The target was a DUF1934 domain-containing protein from Eubacteriales.

Target sequence: MGMNIMLTIKAIRMDPANDEPEITEMVVPGTYHRKNNCYYIIYKESALTGMENTTTTLKVESKTVTIIRNGNVSMRQIYEAGMERSSIYQTSFSRMDMTVTTRNIEVNLTDIGGSIKLDYELLLDHAPLGRNCLEIIVKKA

Starting minibinder: GFENMLLAIFKNFPPEKLEEFFEEVEKNVKKMSLEELEKFIEMFKKALKKFEKAPKTPRRRKNLELAKKFLKVLEEIRKEKQ

Here is the predicted structure of the unmutated complex.
């Protein structure tokens, strides 16, 4: 049985060409569970993110975050500080190799919520797409 | 989301990889419903509009040409489904 939460999701994306960074922020409802020393954050994506009919699950451990998407987007990507990790990013129009090199992870979660920060480099089909900083704040709804 | 991913692909893929990507997309969009394809084309157009405003390098000028050509391909596929 999960706790109802509101998630604030802030993303900063900086491509390799040093263009102006893209900043997005959204607030979405979700659920928050603890199981086997992991926290699970679950929410539904929307047409605003382009991932309609997709459920996103974050499995959060002390030093590792796994992002799982099921639906119109299928993926499972592990983020582990100092590590390079690969996965398949599957959509209705393409299947691409996704590689992340995680620079830093900060996890400050308790049973009542908290925050997660991810800082990583992204490659898609071996082409560098830039640096991404993702901050997620979990608050009881 | 997908729009921002397409924009990053347009900006940063080598032209030959972008061509390979478009070939894969073409095969897959032919299998889409008309509704799905129209949503994809709308997203593609938004990404392309943003890309047109980005700083231009020789790679990006080539990629812009490729993306505009591919938009015409998408529109032809849409007509075939109508």
């Amino acid at each position: 049985m999960g706790m109802n939460i509101m998630l604030t999701i802030k993303a900063i994306r900086m491509d390799p060409a040093n263009d102006e960074p893209e900043i997005t922020e959204m607030v979405v409802p979700g659920t928050y569970h603890r199981k086997n020393n992991c926290y699970y954050i679950i929410y539904k994506e929307s047409a605003l993110t382009g991932m309609e009919n997709t459920t996103t699950t974050l499995k959060v451990e002390s030093k590792t975050v796994t992002i799982i998407r099921n639906g119109n987007v299928s993926m499972r990507q592990i983020y582990e500080a100092g590590m390079e990790r690969s996965s398949i990013y599957q959509t209705s129009f393409s299947r691409m190799d996704m590689t992340v090199t995680t620079r830093n992870i900060e996890v400050n979660l308790t049973d009542i919520g908290g925050s997660i920060k991810l800082d990583y480099e992204l490659l898609l089909d071996h082409a560098p797409l830039g640096r991404n900083c993702l901050e997620i704040i979990v608050k009881k709804a | 989301g997908f729009e921002n991913m397409l924009l990053a692909i347009f900006k940063n893929f080598p032209p030959e990889k972008l061509e390979e990507f478009f070939e894969e997309v073409e095969k897959n969009v032919k299998k889409m419903s008309l509704e799905e394809l129209e949503k994809f084309i709308e997203m593609f157009k938004k990404a392309l509009k943003k890309f047109e405003k980005a700083p231009k390098t020789p790679r990006r000028r080539k990629n812009l040409e490729l993306a505009k050509k591919f938009l015409k391909v998408l529109e032809e596929i849409r007509k075939e489904k109508q």

All structures and outcomes here came from computation, and none was measured experimentally.

## Mutant 1

Predicted binding with leucine in place of the binder's Phe13, Val29, Met32 and Lys39 worsened sharply. Phe13 had rested against target Leu124, Ala127 and Leu129, whereas the smaller leucine kept only Ala127. Leu39 gave up a salt bridge to target Glu52, and Leu32 lost target Ser92. Closer packing of Leu29 against target Phe93 apparently could not compensate.

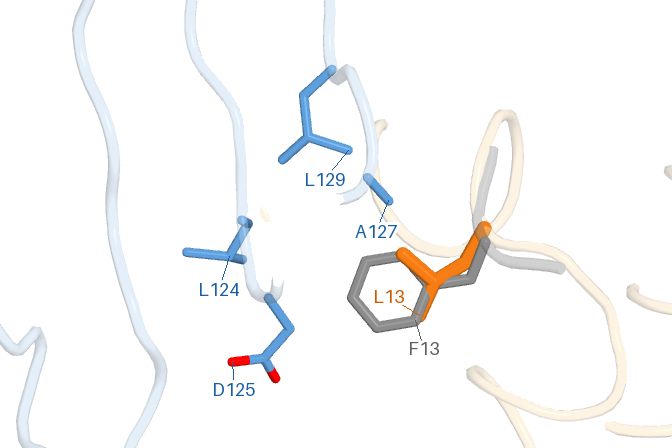
Leucine (orange) in place of binder Phe13 (gray), with target Leu124, Ala127 and Leu129 (blue). Only one of the repeated predictions is pictured each time, with dashes for its possible hydrogen bonds; the description keeps to bonds found in a majority of the models.

## Mutant 2

Introduced into the binder, tyrosine in place of Phe21, arginine of Lys50, isoleucine of Pro55 and glutamate of Arg60 gave a severely compromised predicted affinity. Arg60 had paired with target Asp15 and Asp19, and reversing its charge removed both bridges, a plausible cause. Ile55 also lost target Asp19, and Tyr21 lost target Phe93.

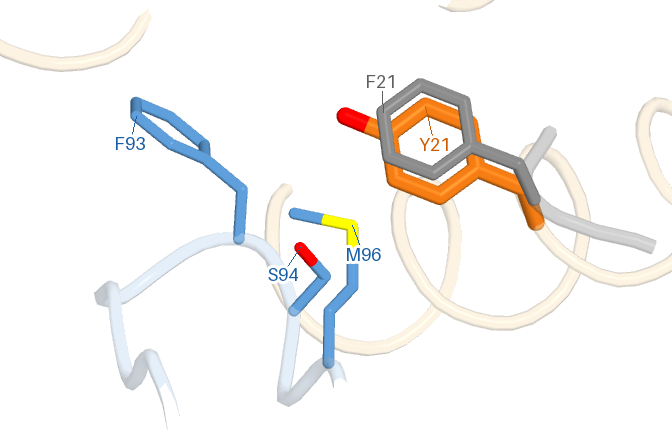
Tyrosine in place of binder Phe21, with target Phe93, Ser94 and Met96.

## Mutant 3

Against the incumbent, still the starting design, leucine in place of Phe13 and proline in place of Lys50 were predicted to make a poorer binder. Leu13 again fell short of target Leu124 and Leu129. Position 50 had no lasting target contact, but proline may have strained its helix.

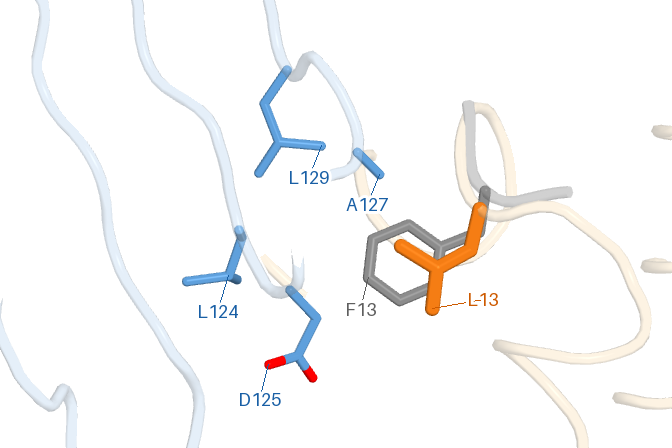
Leucine in place of binder Phe13, with target Leu124, Ala127 and Leu129.

## Mutant 4

Modelled binding with glycine in place of Ala8 and valine in place of Met32 improved. Gly8 largely withdrew from target Leu129, and Val32 kept target Phe93 but not Ser92. Elsewhere, binder Asn4, Leu7 and Ile9 gained contacts with target Arg13, Glu22 and Met96, respectively, so the smaller residues may have let the first helix settle differently. This mutant became the incumbent.

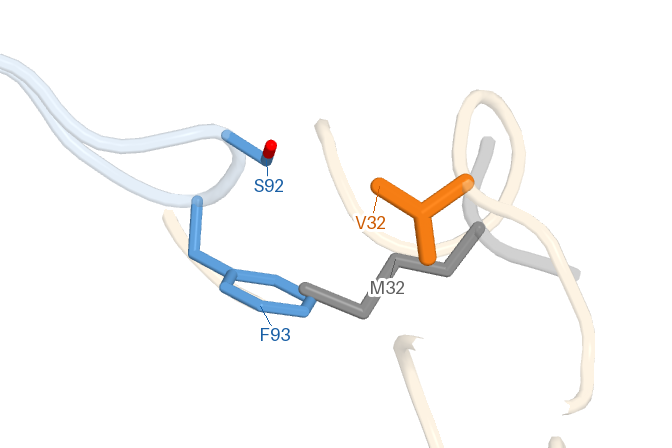
Valine in place of binder Met32, with target Ser92 and Phe93.

## Mutant 5

Introduced together, methionine in place of Phe2, glutamate of Lys11, leucine of Phe13 and arginine of Lys17 gave a far lower computed affinity. Met2 lost the backbone hydrogen bond to target Thr49 and the packing against Tyr89. Lys11 had bridged target Asp15, Asp19 and Glu22, whereas glutamate brought a like charge to that acidic patch. Contacts at binder positions 13 and 17 also thinned.

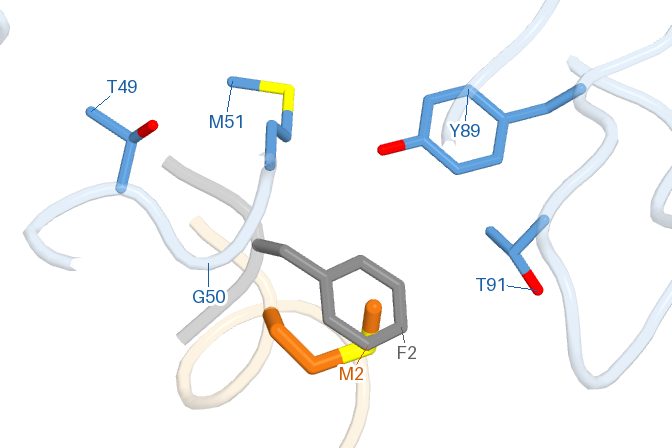
Methionine in place of binder Phe2, with target Thr49, Tyr89 and Thr91.

## Mutant 6

Relative to the incumbent, alanine in place of Gly8, lysine of Glu20, aspartate of Glu24 and methionine of Val32 were predicted to weaken the binder. The two reversions restored their old packing, but binder Asn4 lost its bond to target Arg13. Asp24, probably too short, missed target Ser94 and the Arg95 backbone that glutamate had reached.

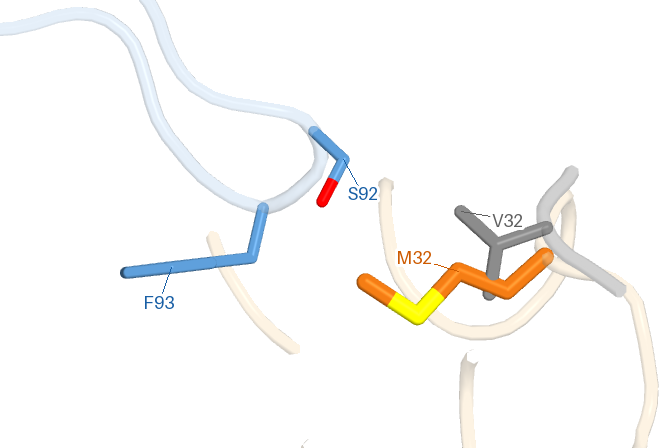
Methionine in place of binder Val32, with target Ser92 and Phe93.

## Mutant 7

Predicted binding with arginine in place of Glu3, serine of Asn4, leucine of Met5 and glutamine of Asn12 improved. Arg3 bonded backbone to backbone with target Thr49, Ser4 added hydrogen bonds to target Arg13 and Glu22, and Leu5 retained methionine's packing partners. The longer Gln12 reached beyond target Pro16 to Asp15, Pro128 and Leu129. All four substitutions were carried forward, their individual contributions unresolved.

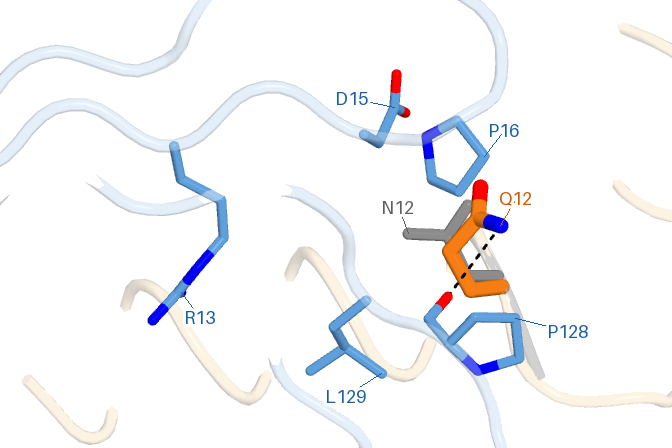
Glutamine in place of binder Asn12, with target Asp15, Pro16, Pro128 and Leu129.

## Mutant 8

Introduced into this incumbent, isoleucine in place of Leu7 and alanine in place of Gln12 roughly conserved the predicted affinity. Either residue at position 7 only grazed target Glu22. Ala12 shed glutamine's packing and its bond to the target's Pro128 backbone, suggesting that these contacts were dispensable. The incumbent stayed.

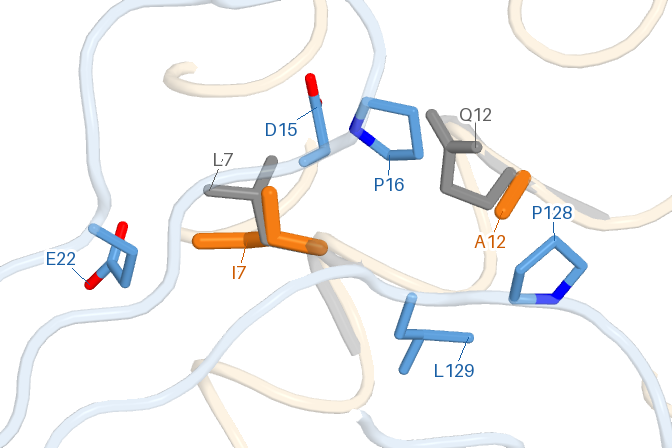
Alanine in place of binder Gln12 and isoleucine in place of Leu7, with target Pro16, Glu22 and Pro128.

## Mutant 9

Against the incumbent, valine in place of Gly1, tryptophan of Ser4, tyrosine of Lys11 and threonine of Glu24 were predicted to leave a much poorer binder. Trp4 and Tyr11 offered only packing where there had been hydrogen bonds and salt bridges, probably a bad trade on a charged surface. Thr24 lost target Ser94 and Arg95. Val1 gained a backbone bond to target Gly50, but binder Phe2 lost its bond to target Thr49.

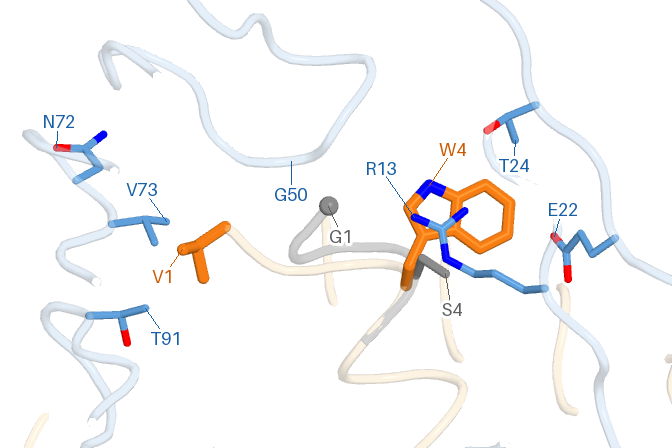
Tryptophan in place of binder Ser4 and valine in place of Gly1, with target Arg13, Glu22, Gly50 and Thr91.

## Mutant 10

Computed binding with lysine in place of Glu24 and aspartate in place of Phe40 worsened. Like aspartate and threonine before it, Lys24 failed to bond to the target's Arg95 backbone. Asp40 gained a hydrogen bond to target Ser92 but put a charge against Phe93, whose ring presumably preferred a nonpolar neighbor.

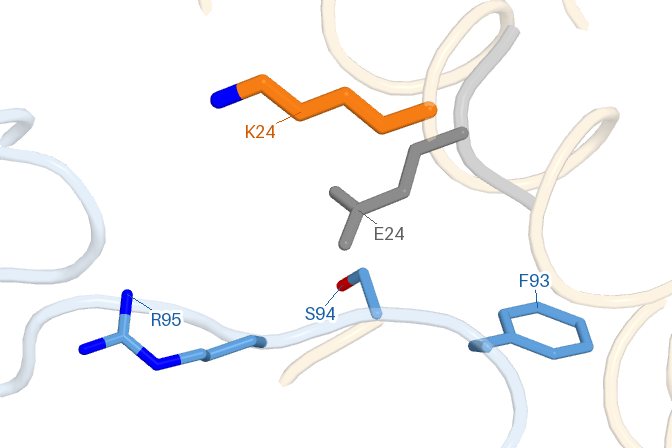
Lysine in place of binder Glu24, with target Phe93, Ser94 and Arg95.

## Mutant 11

Placed in the binder, phenylalanine in place of Ile9 and asparagine in place of Lys11 greatly reduced the expected affinity. Phe9 added target Met96 and Leu129 to its Leu124 contact, but may have crowded binder Phe13, which lost that same Leu124. Neutral Asn11 hydrogen-bonded to target Asp15, probably a poor substitute for lysine's two salt bridges.

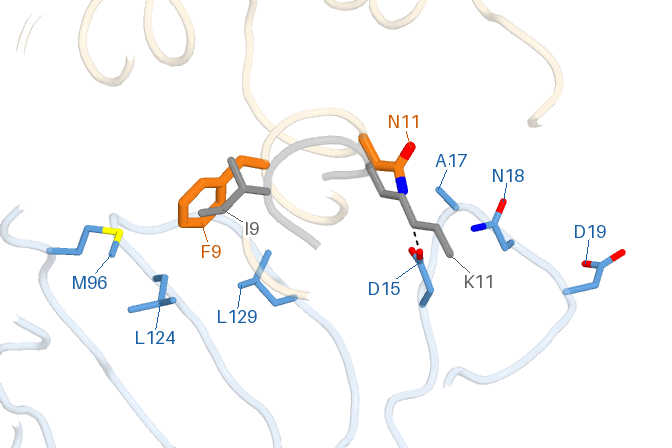
Phenylalanine in place of binder Ile9 and asparagine in place of Lys11, with target Asp15, Asp19, Met96 and Leu124.

## Mutant 12

Compared with the incumbent, lysine in place of Arg3, arginine of both Lys17 and Lys39, and leucine of Lys50 were predicted to yield a weaker binder. Lys3 lost the backbone bond to target Thr49. Arg17 exchanged a bond to the target's Asp125 backbone for a salt bridge, while Arg39 still paired with target Glu52. Conserving charge had not conserved every hydrogen bond, which may explain the decline.

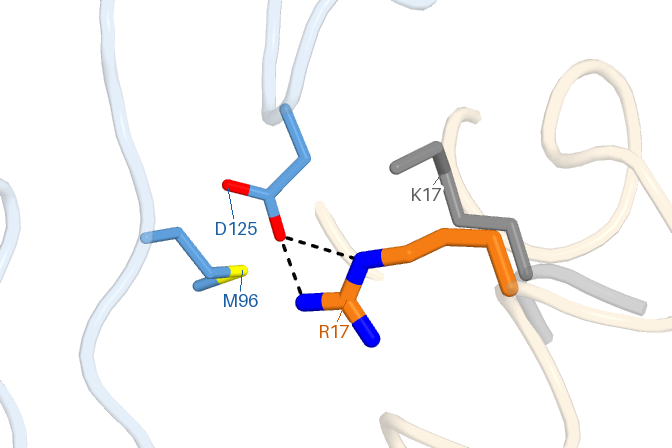
Arginine in place of binder Lys17, with target Met96 and Asp125.

## Mutant 13

Modelled binding with lysine in place of Glu19 and alanine in place of Val29 improved. The contacts did not explain why: position 19 had no persistent target partner, and Ala29 lay against target Phe93 as valine had. Both substitutions joined the incumbent.

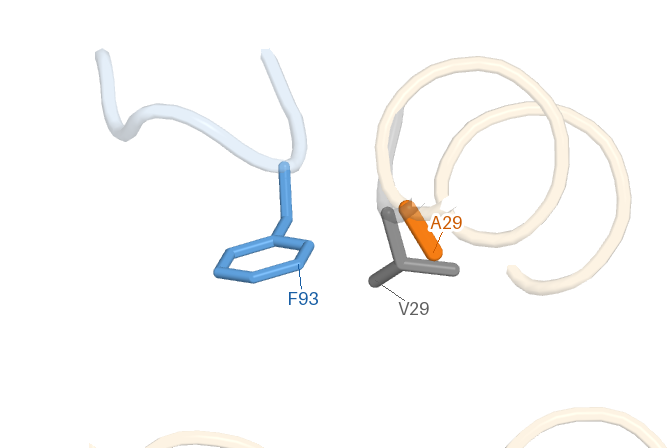
Alanine in place of binder Val29, with target Phe93.

## Mutant 14

Introduced as a pair, phenylalanine in place of Leu5 and tyrosine in place of Phe21 left the computed affinity about the same, and neither was kept. Phe5 added target Arg13 and Leu122 to its partners without evident benefit. Tyr21 preserved packing against target Ser94 and Met96, hinting that the second mutant had suffered from its other substitutions.

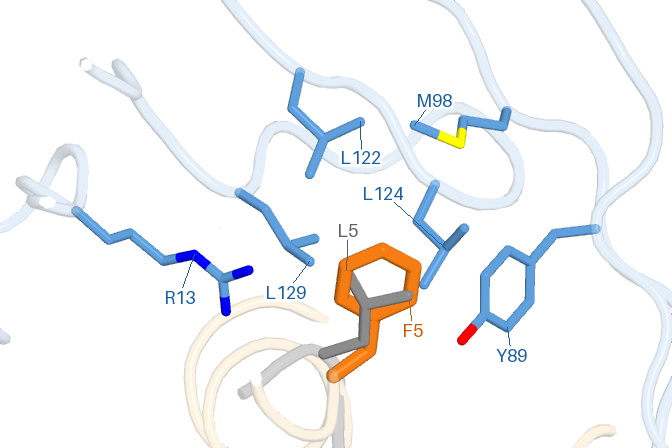
Phenylalanine in place of binder Leu5, with target Arg13, Tyr89, Leu122 and Leu124.

## Mutant 15

Against the incumbent, valine in place of Ile9, histidine of Phe21, phenylalanine of Asn28 and tyrosine of Leu37 were predicted to make a far poorer binder. Val9 scarcely reached target Leu124, and His21 lost target Ser94. Phe28 and Tyr37 both leaned on target Phe93, but asparagine's hydrogen bond to its backbone was gone. Extra rings apparently could not offset these losses.

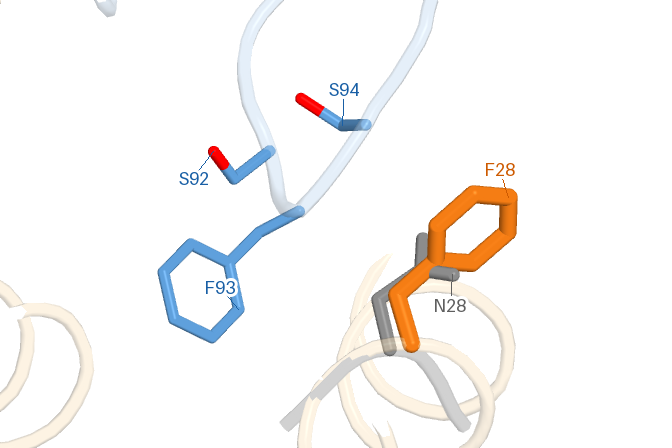
Phenylalanine in place of binder Asn28, with target Ser92, Phe93 and Ser94.

## Mutant 16

Predicted binding with leucine in place of both Phe21 and Asn28 worsened greatly. Leu21 lost target Ser94 and Met96, while Leu28 touched target Phe93 but lacked an amide to bond to its backbone. Binder Glu24 also let go of target Ser94 and Arg95, suggesting that these neighboring contacts supported one another.

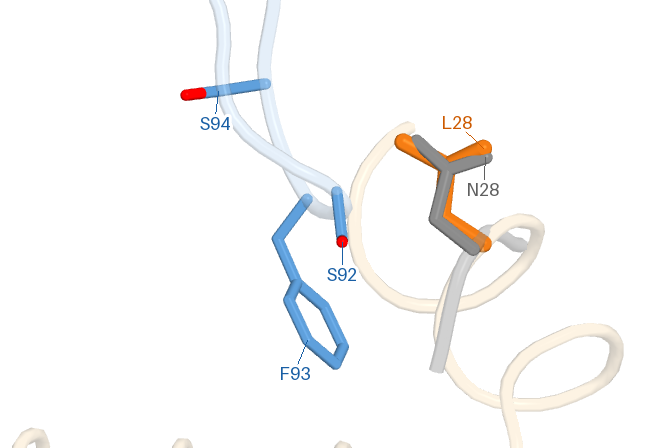
Leucine in place of binder Asn28, with target Ser92, Phe93 and Ser94.

## The resulting design

Mutant 13 was the best overall, with a confidently modelled interface and far better predicted binding than the start. It had accumulated Arg3, Ser4, Leu5, Gly8, Gln12, Lys19, Ala29 and Val32.

Final sequence: GFRSLLLGIFKQFPPEKLKEFFEEVEKNAKKVSLEELEKFIEMFKKALKKFEKAPKTPRRRKNLELAKKFLKVLEEIRKEKQ

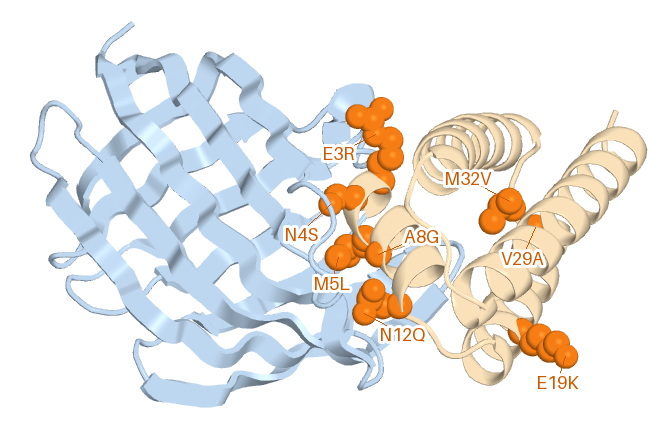
The final complex, with the target pale blue, the binder pale orange and the side chains changed from the start as orange spheres.

Because substitutions always came in groups, each position's preference remained an inference. The predictions favored positive charges at binder positions 11 and 60, facing target Asp15 and Asp19, and aromatic rings at 2, 13 and 21, against target Tyr89, Leu124 and Met96, respectively. They also favored binder Glu24 and Asn28 for bonding to the target backbone, and nonpolar Ala29, Val32 and Phe40 around target Phe93. In the binder's first helix, they preferred small residues at 4 and 8, hydrophobic ones at 5 and 9, and backbone bonds from 2 and 3 to target Thr49.

The changes to avoid, by the same predictions, were acidic residues near target Asp15 and Asp19, aliphatic replacements for those three rings, and added bulk at the expense of salt bridges or bonds to the target backbone.